The starting design is an 83-residue helical minibinder that rests its first, third and fourth helices and a Phe-rich C-terminal tail against a flavodoxin-like domain-containing protein from an unclassified Methanosphaera. All structures here are computed, and every effect on binding is a prediction from a modelled interface, not a measurement.

Target sequence: MTKTAIIYFSASTNKVTKNIAQKLAQINNDDIYEIKPVDEYTNADLNWNDSNSRTTQEKENNNIRPEIASNIDITNYDNIILGFPVWWYTAPAIIKTFLENNNFTNKTIKIFVTSGGTGINEVETKITQEYPEINWKNGERLTGREDIGKLKEFIEQ

Starting binder sequence: DVLKHLRNYVENLREFFELSEDDEAYKKAKELLSEYQKRLAEAKSPAEKEKVEREILKEFISKARALLKDYQDDFDDFFGFPF

Predicted starting complex, target first:
Amino acid sequence: MTKTAIIYFSASTNKVTKNIAQKLAQINNDDIYEIKPVDEYTNADLNWNDSNSRTTQEKENNNIRPEIASNIDITNYDNIILGFPVWWYTAPAIIKTFLENNNFTNKTIKIFVTSGGTGINEVETKITQEYPEINWKNGERLTGREDIGKLKEFIEQ
Amino acid sequence: DVLKHLRNYVENLREFFELSEDDEAYKKAKELLSEYQKRLAEAKSPAEKEKVEREILKEFISKARALLKDYQDDFDDFFGFPF
Repeated sequence: MTKTAIIYFSASTNKVTKNIAQKLAQINNDDIYEIKPVDEYTNADLNWNDSNSRTTQEKENNNIRPEIASNIDITNYDNIILGFPVWWYTAPAIIKTFLENNNFTNKTIKIFVTSGGTGINEVETKITQEYPEINWKNGERLTGREDIGKLKEFIEQ
Repeated sequence: DVLKHLRNYVENLREFFELSEDDEAYKKAKELLSEYQKRLAEAKSPAEKEKVEREILKEFISKARALLKDYQDDFDDFFGFPF
């Protein structure tokens, strides 16, 4: 029997990713964890029009790794479903903090993304190139409007 | 390519909000894309193209929010960040 954790990041205004993670966790009664930054993102931080905003700085400096407030212990999970919004065509920097702070030997990761216009293939191409040591399973772009059969298929594939 | 992402965005908006092909907000969003294609085609240098791309991205997100004001909370949660 394999054990799955649902792990997600949601900025203060992005409820869609949280809602999808909760739906996925309910299907098999999986444990669910939120990646919370030490410094939560404010509306000013999320202002992508501002060249000085925190998310713009994270886009322009790929070395930035926002600190996670509470360690998520993944030791006893075989499979990770990792959900996040797409920021600037890729995973938010805090997702990279999570990936770099943990050991994924003998584990799988499957991502789901929430996005306006970026598809799953573009995100997966970047993240799998950056972390080729991880055993990635096929991810999806999800909206939260999928029927339960589609969500079960996503979990089990 | 910014136009590819904006085209996907418009179709994703239509599907998410279940808009008909005749919906006024959807039609206006498509008109914006046609305008942006023309502005990008008129750019005479890579630097000008990059500037136009930034301008049309900022303009599009703002106008899409205005067009979908009845759905604004769902818009900001799902469509309010560039891509």

The binder's first helix runs past target Tyr89, Gly116 and Gly117 toward Arg141 and Arg145. Its third helix leans on target Trp48, its fourth reaches target Val16, and its tail lies among target Trp48, Trp87, Trp88 and Tyr89. Each mutant carries replacements in the binder and is compared with the current lead, initially this design.

Asn12Arg, in the first helix, sharply decreases predicted affinity. Asn12 hydrogen-bonds to the backbone of target Gly116 and lies against target Arg141, whereas the mutant cannot be placed reliably. A long, positive side chain probably suits neither the short reach to that backbone nor the neighboring charge.

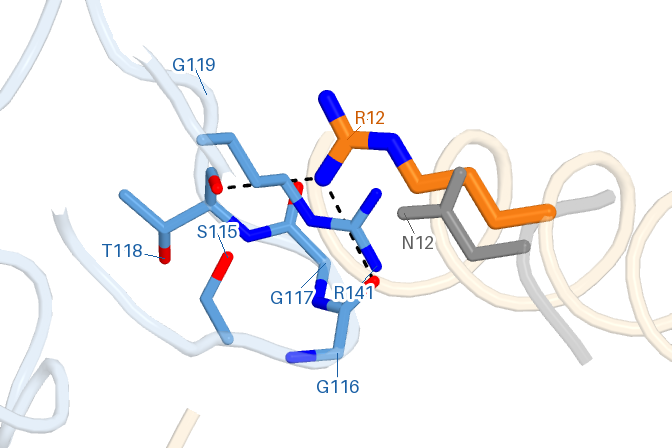
Asn12Arg near target Gly116 and Arg141, with the old side chain gray, the new one orange and target residues blue. In every panel, a dashed line is a polar contact in that particular model; the discussion ignores those that don't recur across predictions.

His5Ser ranks far lower. In the first helix, His5 rests on target Tyr89 and hydrogen-bonds to target Glu122. Serine only grazes target Tyr89, Gly117 and Thr118, and seems too short to stand in for the ring.

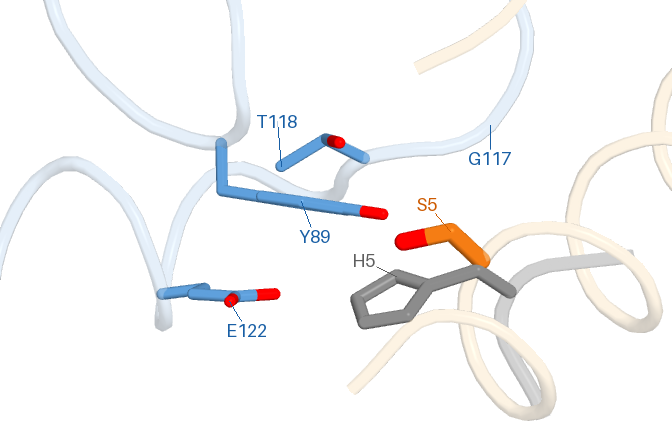
His5Ser near target Tyr89, Gly117, Thr118 and Glu122.

With Tyr9Arg and Phe81Met, the binder is much less likely to bind, by the model. Tyr9 covers target Gly116 and Gly117, while Phe81 in the tail touches target Trp48, Thr55, Trp87 and Trp88. Both flat rings give way to flexible chains and no dependable pose emerges, though either replacement could be responsible.

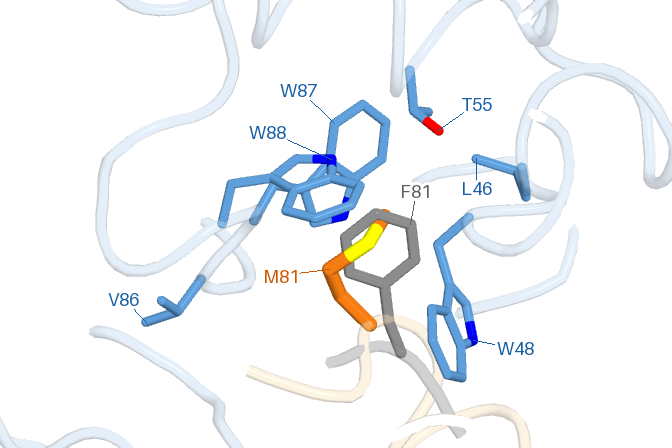
Phe81Met near target Trp48, Thr55, Trp87 and Trp88.

Lys58Ile with Phe83Thr is expected to hurt considerably. Ile58 keeps the third helix's contact with target Trp48 and adds Asn49. The terminal residue, however, leaves target Tyr89 and Gly117 for a backbone hydrogen bond with target Leu46, and the binder shifts. Losing the ring may matter, but the two effects cannot be separated.

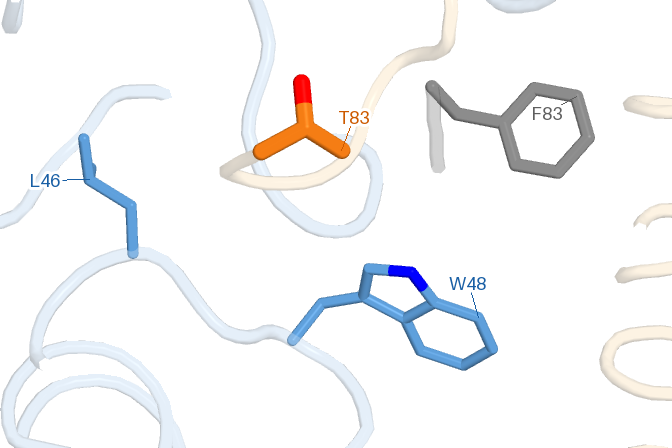
Phe83Thr near target Leu46 and Trp48, with the old binder superimposed on the new pose.

Predicted affinity falls steeply with Phe16Ser. Phe16, in the first helix, lies against target Thr143 and Arg145, and its backbone hydrogen-bonds to that arginine. Serine leaves the pose uncertain, suggesting that the ring's broad surface helps seat the helix.

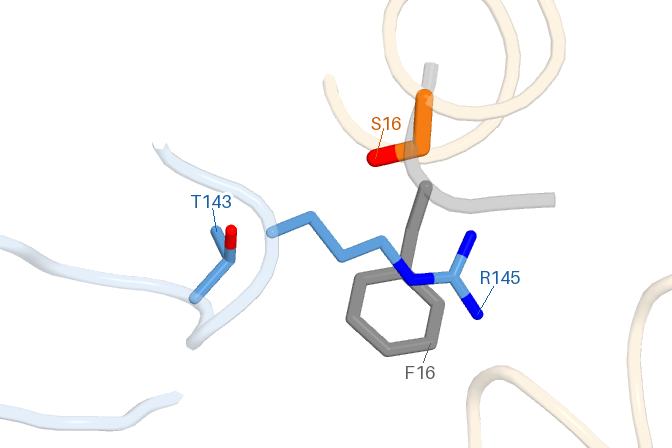
Phe16Ser near target Thr143 and Arg145.

Phe81Tyr increases predicted affinity and becomes the current lead. Of the target residues that the phenylalanine touches, tyrosine keeps Trp87. It preserves an aromatic ring and adds a hydroxyl capable of hydrogen bonding, but the reduced packing does not explain the gain.

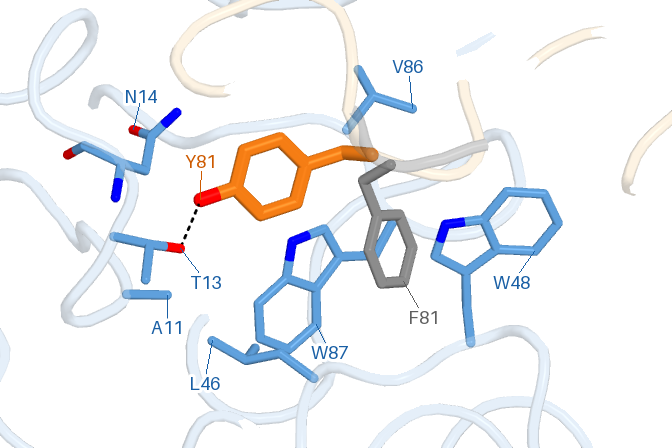
Phe81Tyr near target Leu46, Trp48 and Trp87.

Leu57Met ranks higher and is carried forward. In this lead, Leu57 on the third helix touches target Trp48 and Trp88; methionine keeps only Trp48, where its flexible, sulfur-containing chain may fit the indole better. Meanwhile binder His5 settles on target Gly117, and the hydrogen bonds from His5 to target Glu122 and binder Asn8 to target Gly117 disappear.

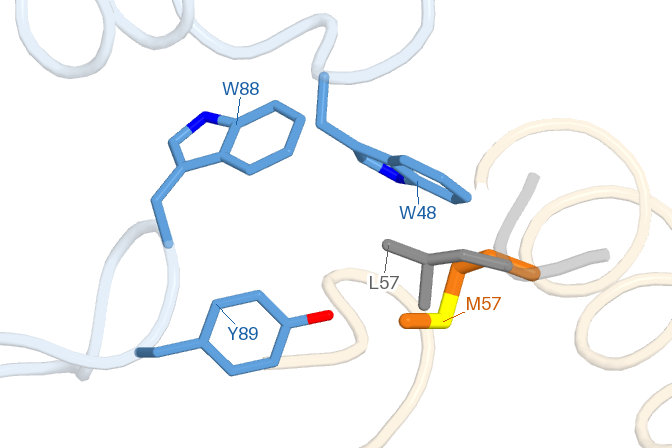
Leu57Met near target Trp48, Trp88 and Tyr89.

Phe78Tyr is expected to reduce affinity greatly. From the fourth helix, Phe78 contacts target Val16, Thr114, Ser115 and Thr143. Tyrosine gains a hydrogen bond to the Thr143 backbone but loses Thr114 and Ser115, and binder Phe16 loses its contact with Thr143. Accommodating the hydroxyl may disturb the surrounding fit.

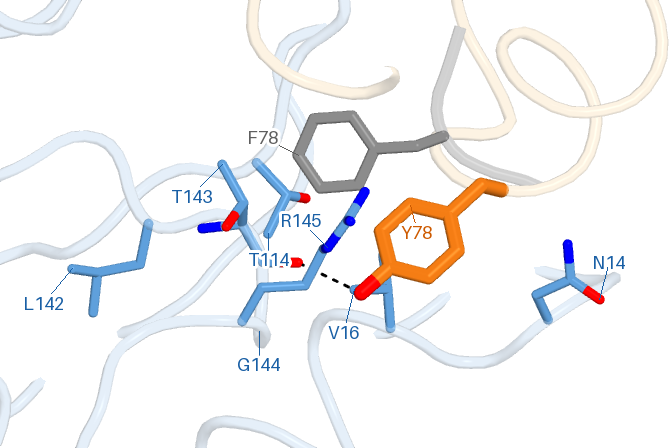
Phe78Tyr near target Val16, Thr114 and Thr143.

Combining Asp1Ser with Phe78Tyr also ranks far below the current lead. Neither residue at position 1 makes a lasting target contact. Tyr78 again bonds to the backbone of target Thr143, but now packs only against target Val16, and the binder shifts. The N-terminal replacement offers no rescue.

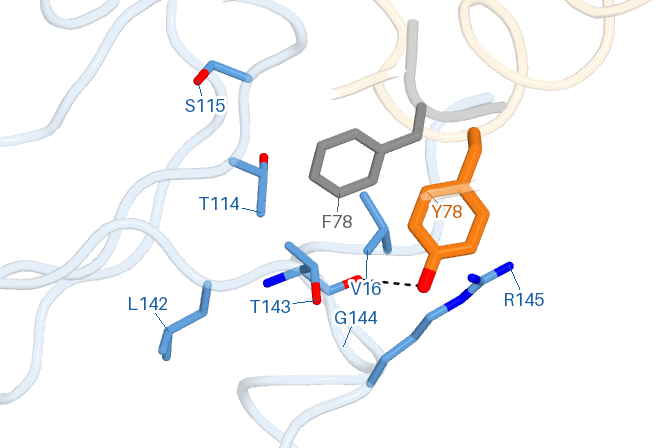
Phe78Tyr near target Val16, Thr114, Ser115 and Thr143.

Phe16Ser together with Met57Ile brings a large drop in predicted affinity. Ser16 retains the backbone hydrogen bond to target Arg145 without the ring's packing, and Ile57 loses target Trp48. The pose moves, and binder Tyr81 gives up target Trp87 and a hydrogen bond to target Thr55. Since Phe16Ser alone ranks far lower, the cost of isoleucine is unclear.

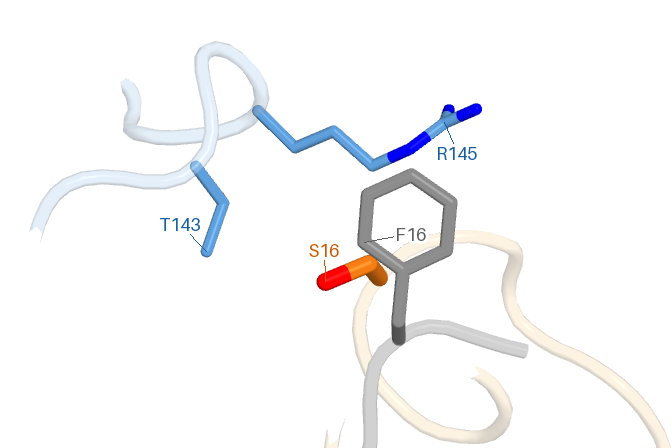
Phe16Ser near target Thr143 and Arg145.

Leu32Ile with Asp77Thr is expected to help, and both enter the current lead. Position 32, in the second helix, has no stable target contact before or after. In the fourth helix, Asp77 brushes target Asn14 and Val16, and the uncharged threonine brushes only Val16. Binder Phe78 loses target Thr114, Ser115 and Thr143. These contacts do not account for the gain, and neither replacement can be credited alone.

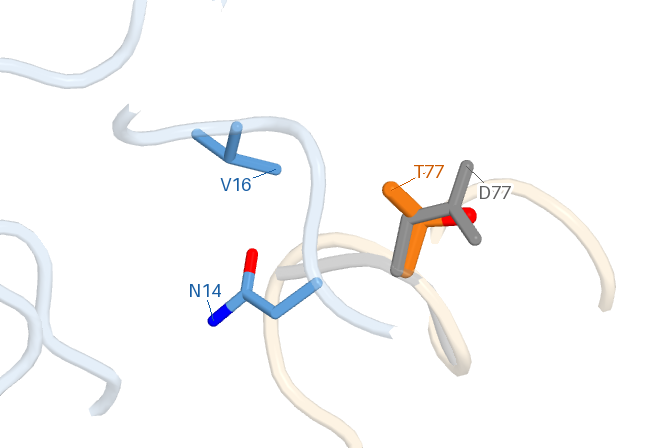
Asp77Thr near target Asn14 and Val16.

The model finds the mutant with Phe16Ala and Phe83Trp much less likely to bind. Ala16 keeps only the backbone bond to target Arg145, and binder Asp74 loses its salt bridge to that residue. In the current lead, Phe83 nestles among target Trp48, Val86, Trp88 and Tyr89, with backbone hydrogen bonds to target Thr118. Tryptophan loses Val86 and bonds to the Trp88 and Tyr89 backbones instead. Removing the ring at 16 could suffice to explain the drop, so tryptophan's own effect is unknown.

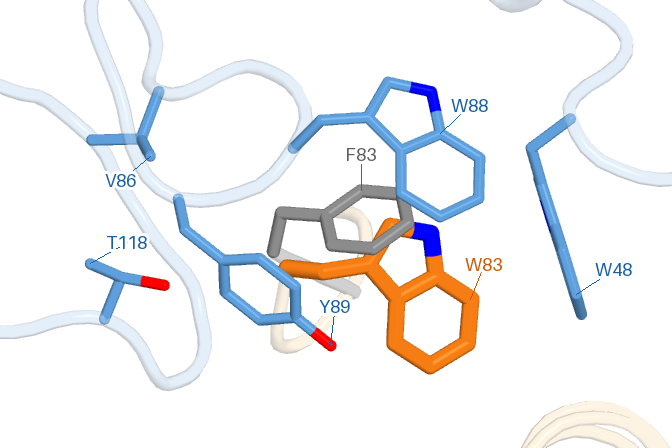
Phe83Trp near target Trp48, Val86, Trp88, Tyr89 and Thr118.

Asn8Asp with Phe78Lys decreases predicted affinity markedly. Asn8 only skims target Gly117, while Phe78 rests on target Val16. The mutant has no reliable pose. A charged lysine beside nonpolar valine is a plausible cause, although the aspartate may contribute.

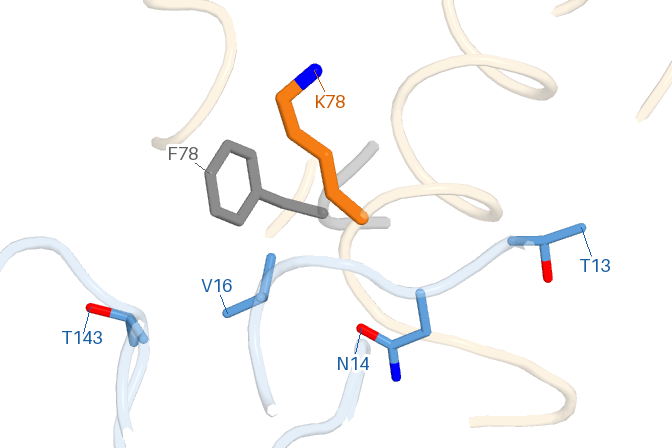
Phe78Lys near target Asn14, Val16 and Thr143.

Gln72Lys with Tyr81Ala ranks much lower. Position 72, in the fourth helix, holds no steady target contact in either form. Tyr81 now packs against target Leu46, Trp48 and Trp87; alanine loses them all, and binder Met57 also leaves Trp48. The missing ring is the likelier cause.

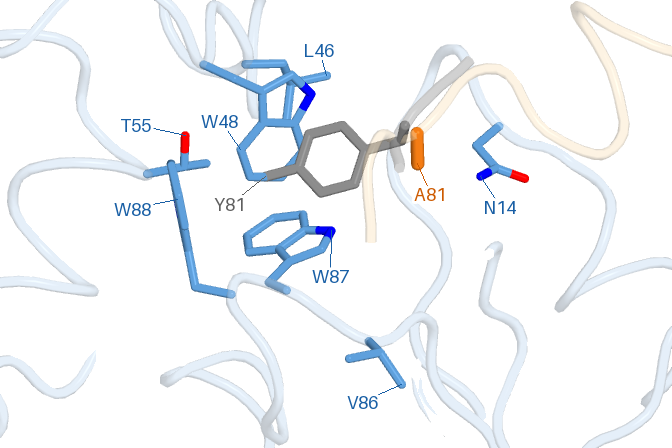
Tyr81Ala near target Leu46, Trp48 and Trp87.

Phe78Thr is expected to hurt substantially. Threonine still touches target Val16, as phenylalanine does, so that contact alone does not explain the result. Binder His5 and Tyr9 both lose their packing on target Gly117, which suggests that the phenyl ring helps position the binder as a whole.

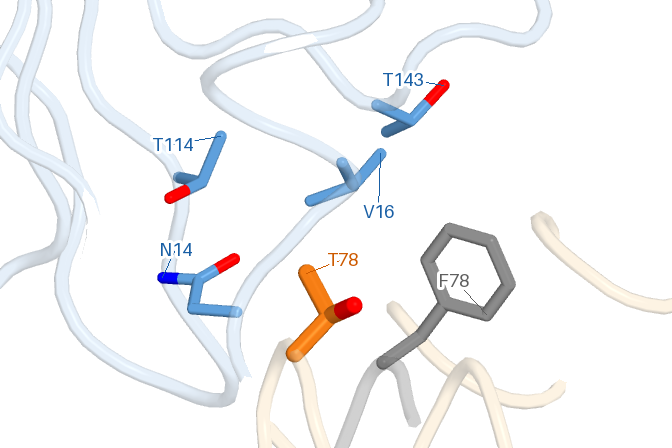
Phe78Thr near target Val16, Thr114 and Thr143.

Predicted affinity decreases greatly with Asn12Met. The hydrogen bond to target Gly116 disappears, methionine makes only glancing contact with target Ser115, Gly116 and Arg141, and the binder shifts. Since uncharged methionine and charged arginine both rank far lower, the site probably favors a compact hydrogen-bonding group.

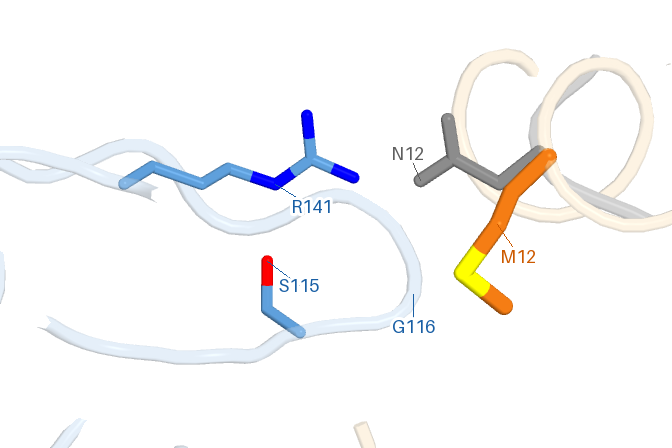
Asn12Met near target Ser115, Gly116 and Arg141, with the old binder superimposed on the new pose.

The best design carries Leu32Ile, Leu57Met, Asp77Thr and Phe81Tyr. It ranks far higher than the start, and its interface is predicted with confidence.

Final binder sequence: DVLKHLRNYVENLREFFELSEDDEAYKKAKEILSEYQKRLAEAKSPAEKEKVEREIMKEFISKARALLKDYQDDFDTFFGYPF

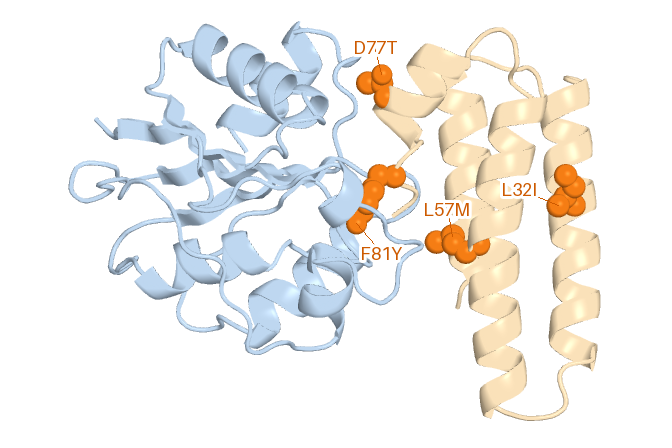
The final complex, with the target pale blue, the binder pale orange and the side chains that differ from the start as orange spheres.

Along the binder's first helix, the predictions favor His5 against target Tyr89, the short amide of Asn12 bonded to the target Gly116 backbone, and the Phe16 ring across target Thr143 and Arg145. Around target Trp48, they favor flexible Met57 and aromatic Tyr81, and beside target Val16 they prefer Phe78 to tyrosine or threonine. Binder Tyr9 over the target's glycines and Phe83 in its aromatic cluster also carry the interface, though each is replaced only in double mutants, and Ile32 and Thr77 are supported only as a pair.

The predictions argue against small side chains at binder positions 5, 16 and probably 81, long ones at 12, and polar groups at 78. They favor well-fitted rings and compact polar contacts, and a new hydrogen bond is not expected to help if it disturbs that packing.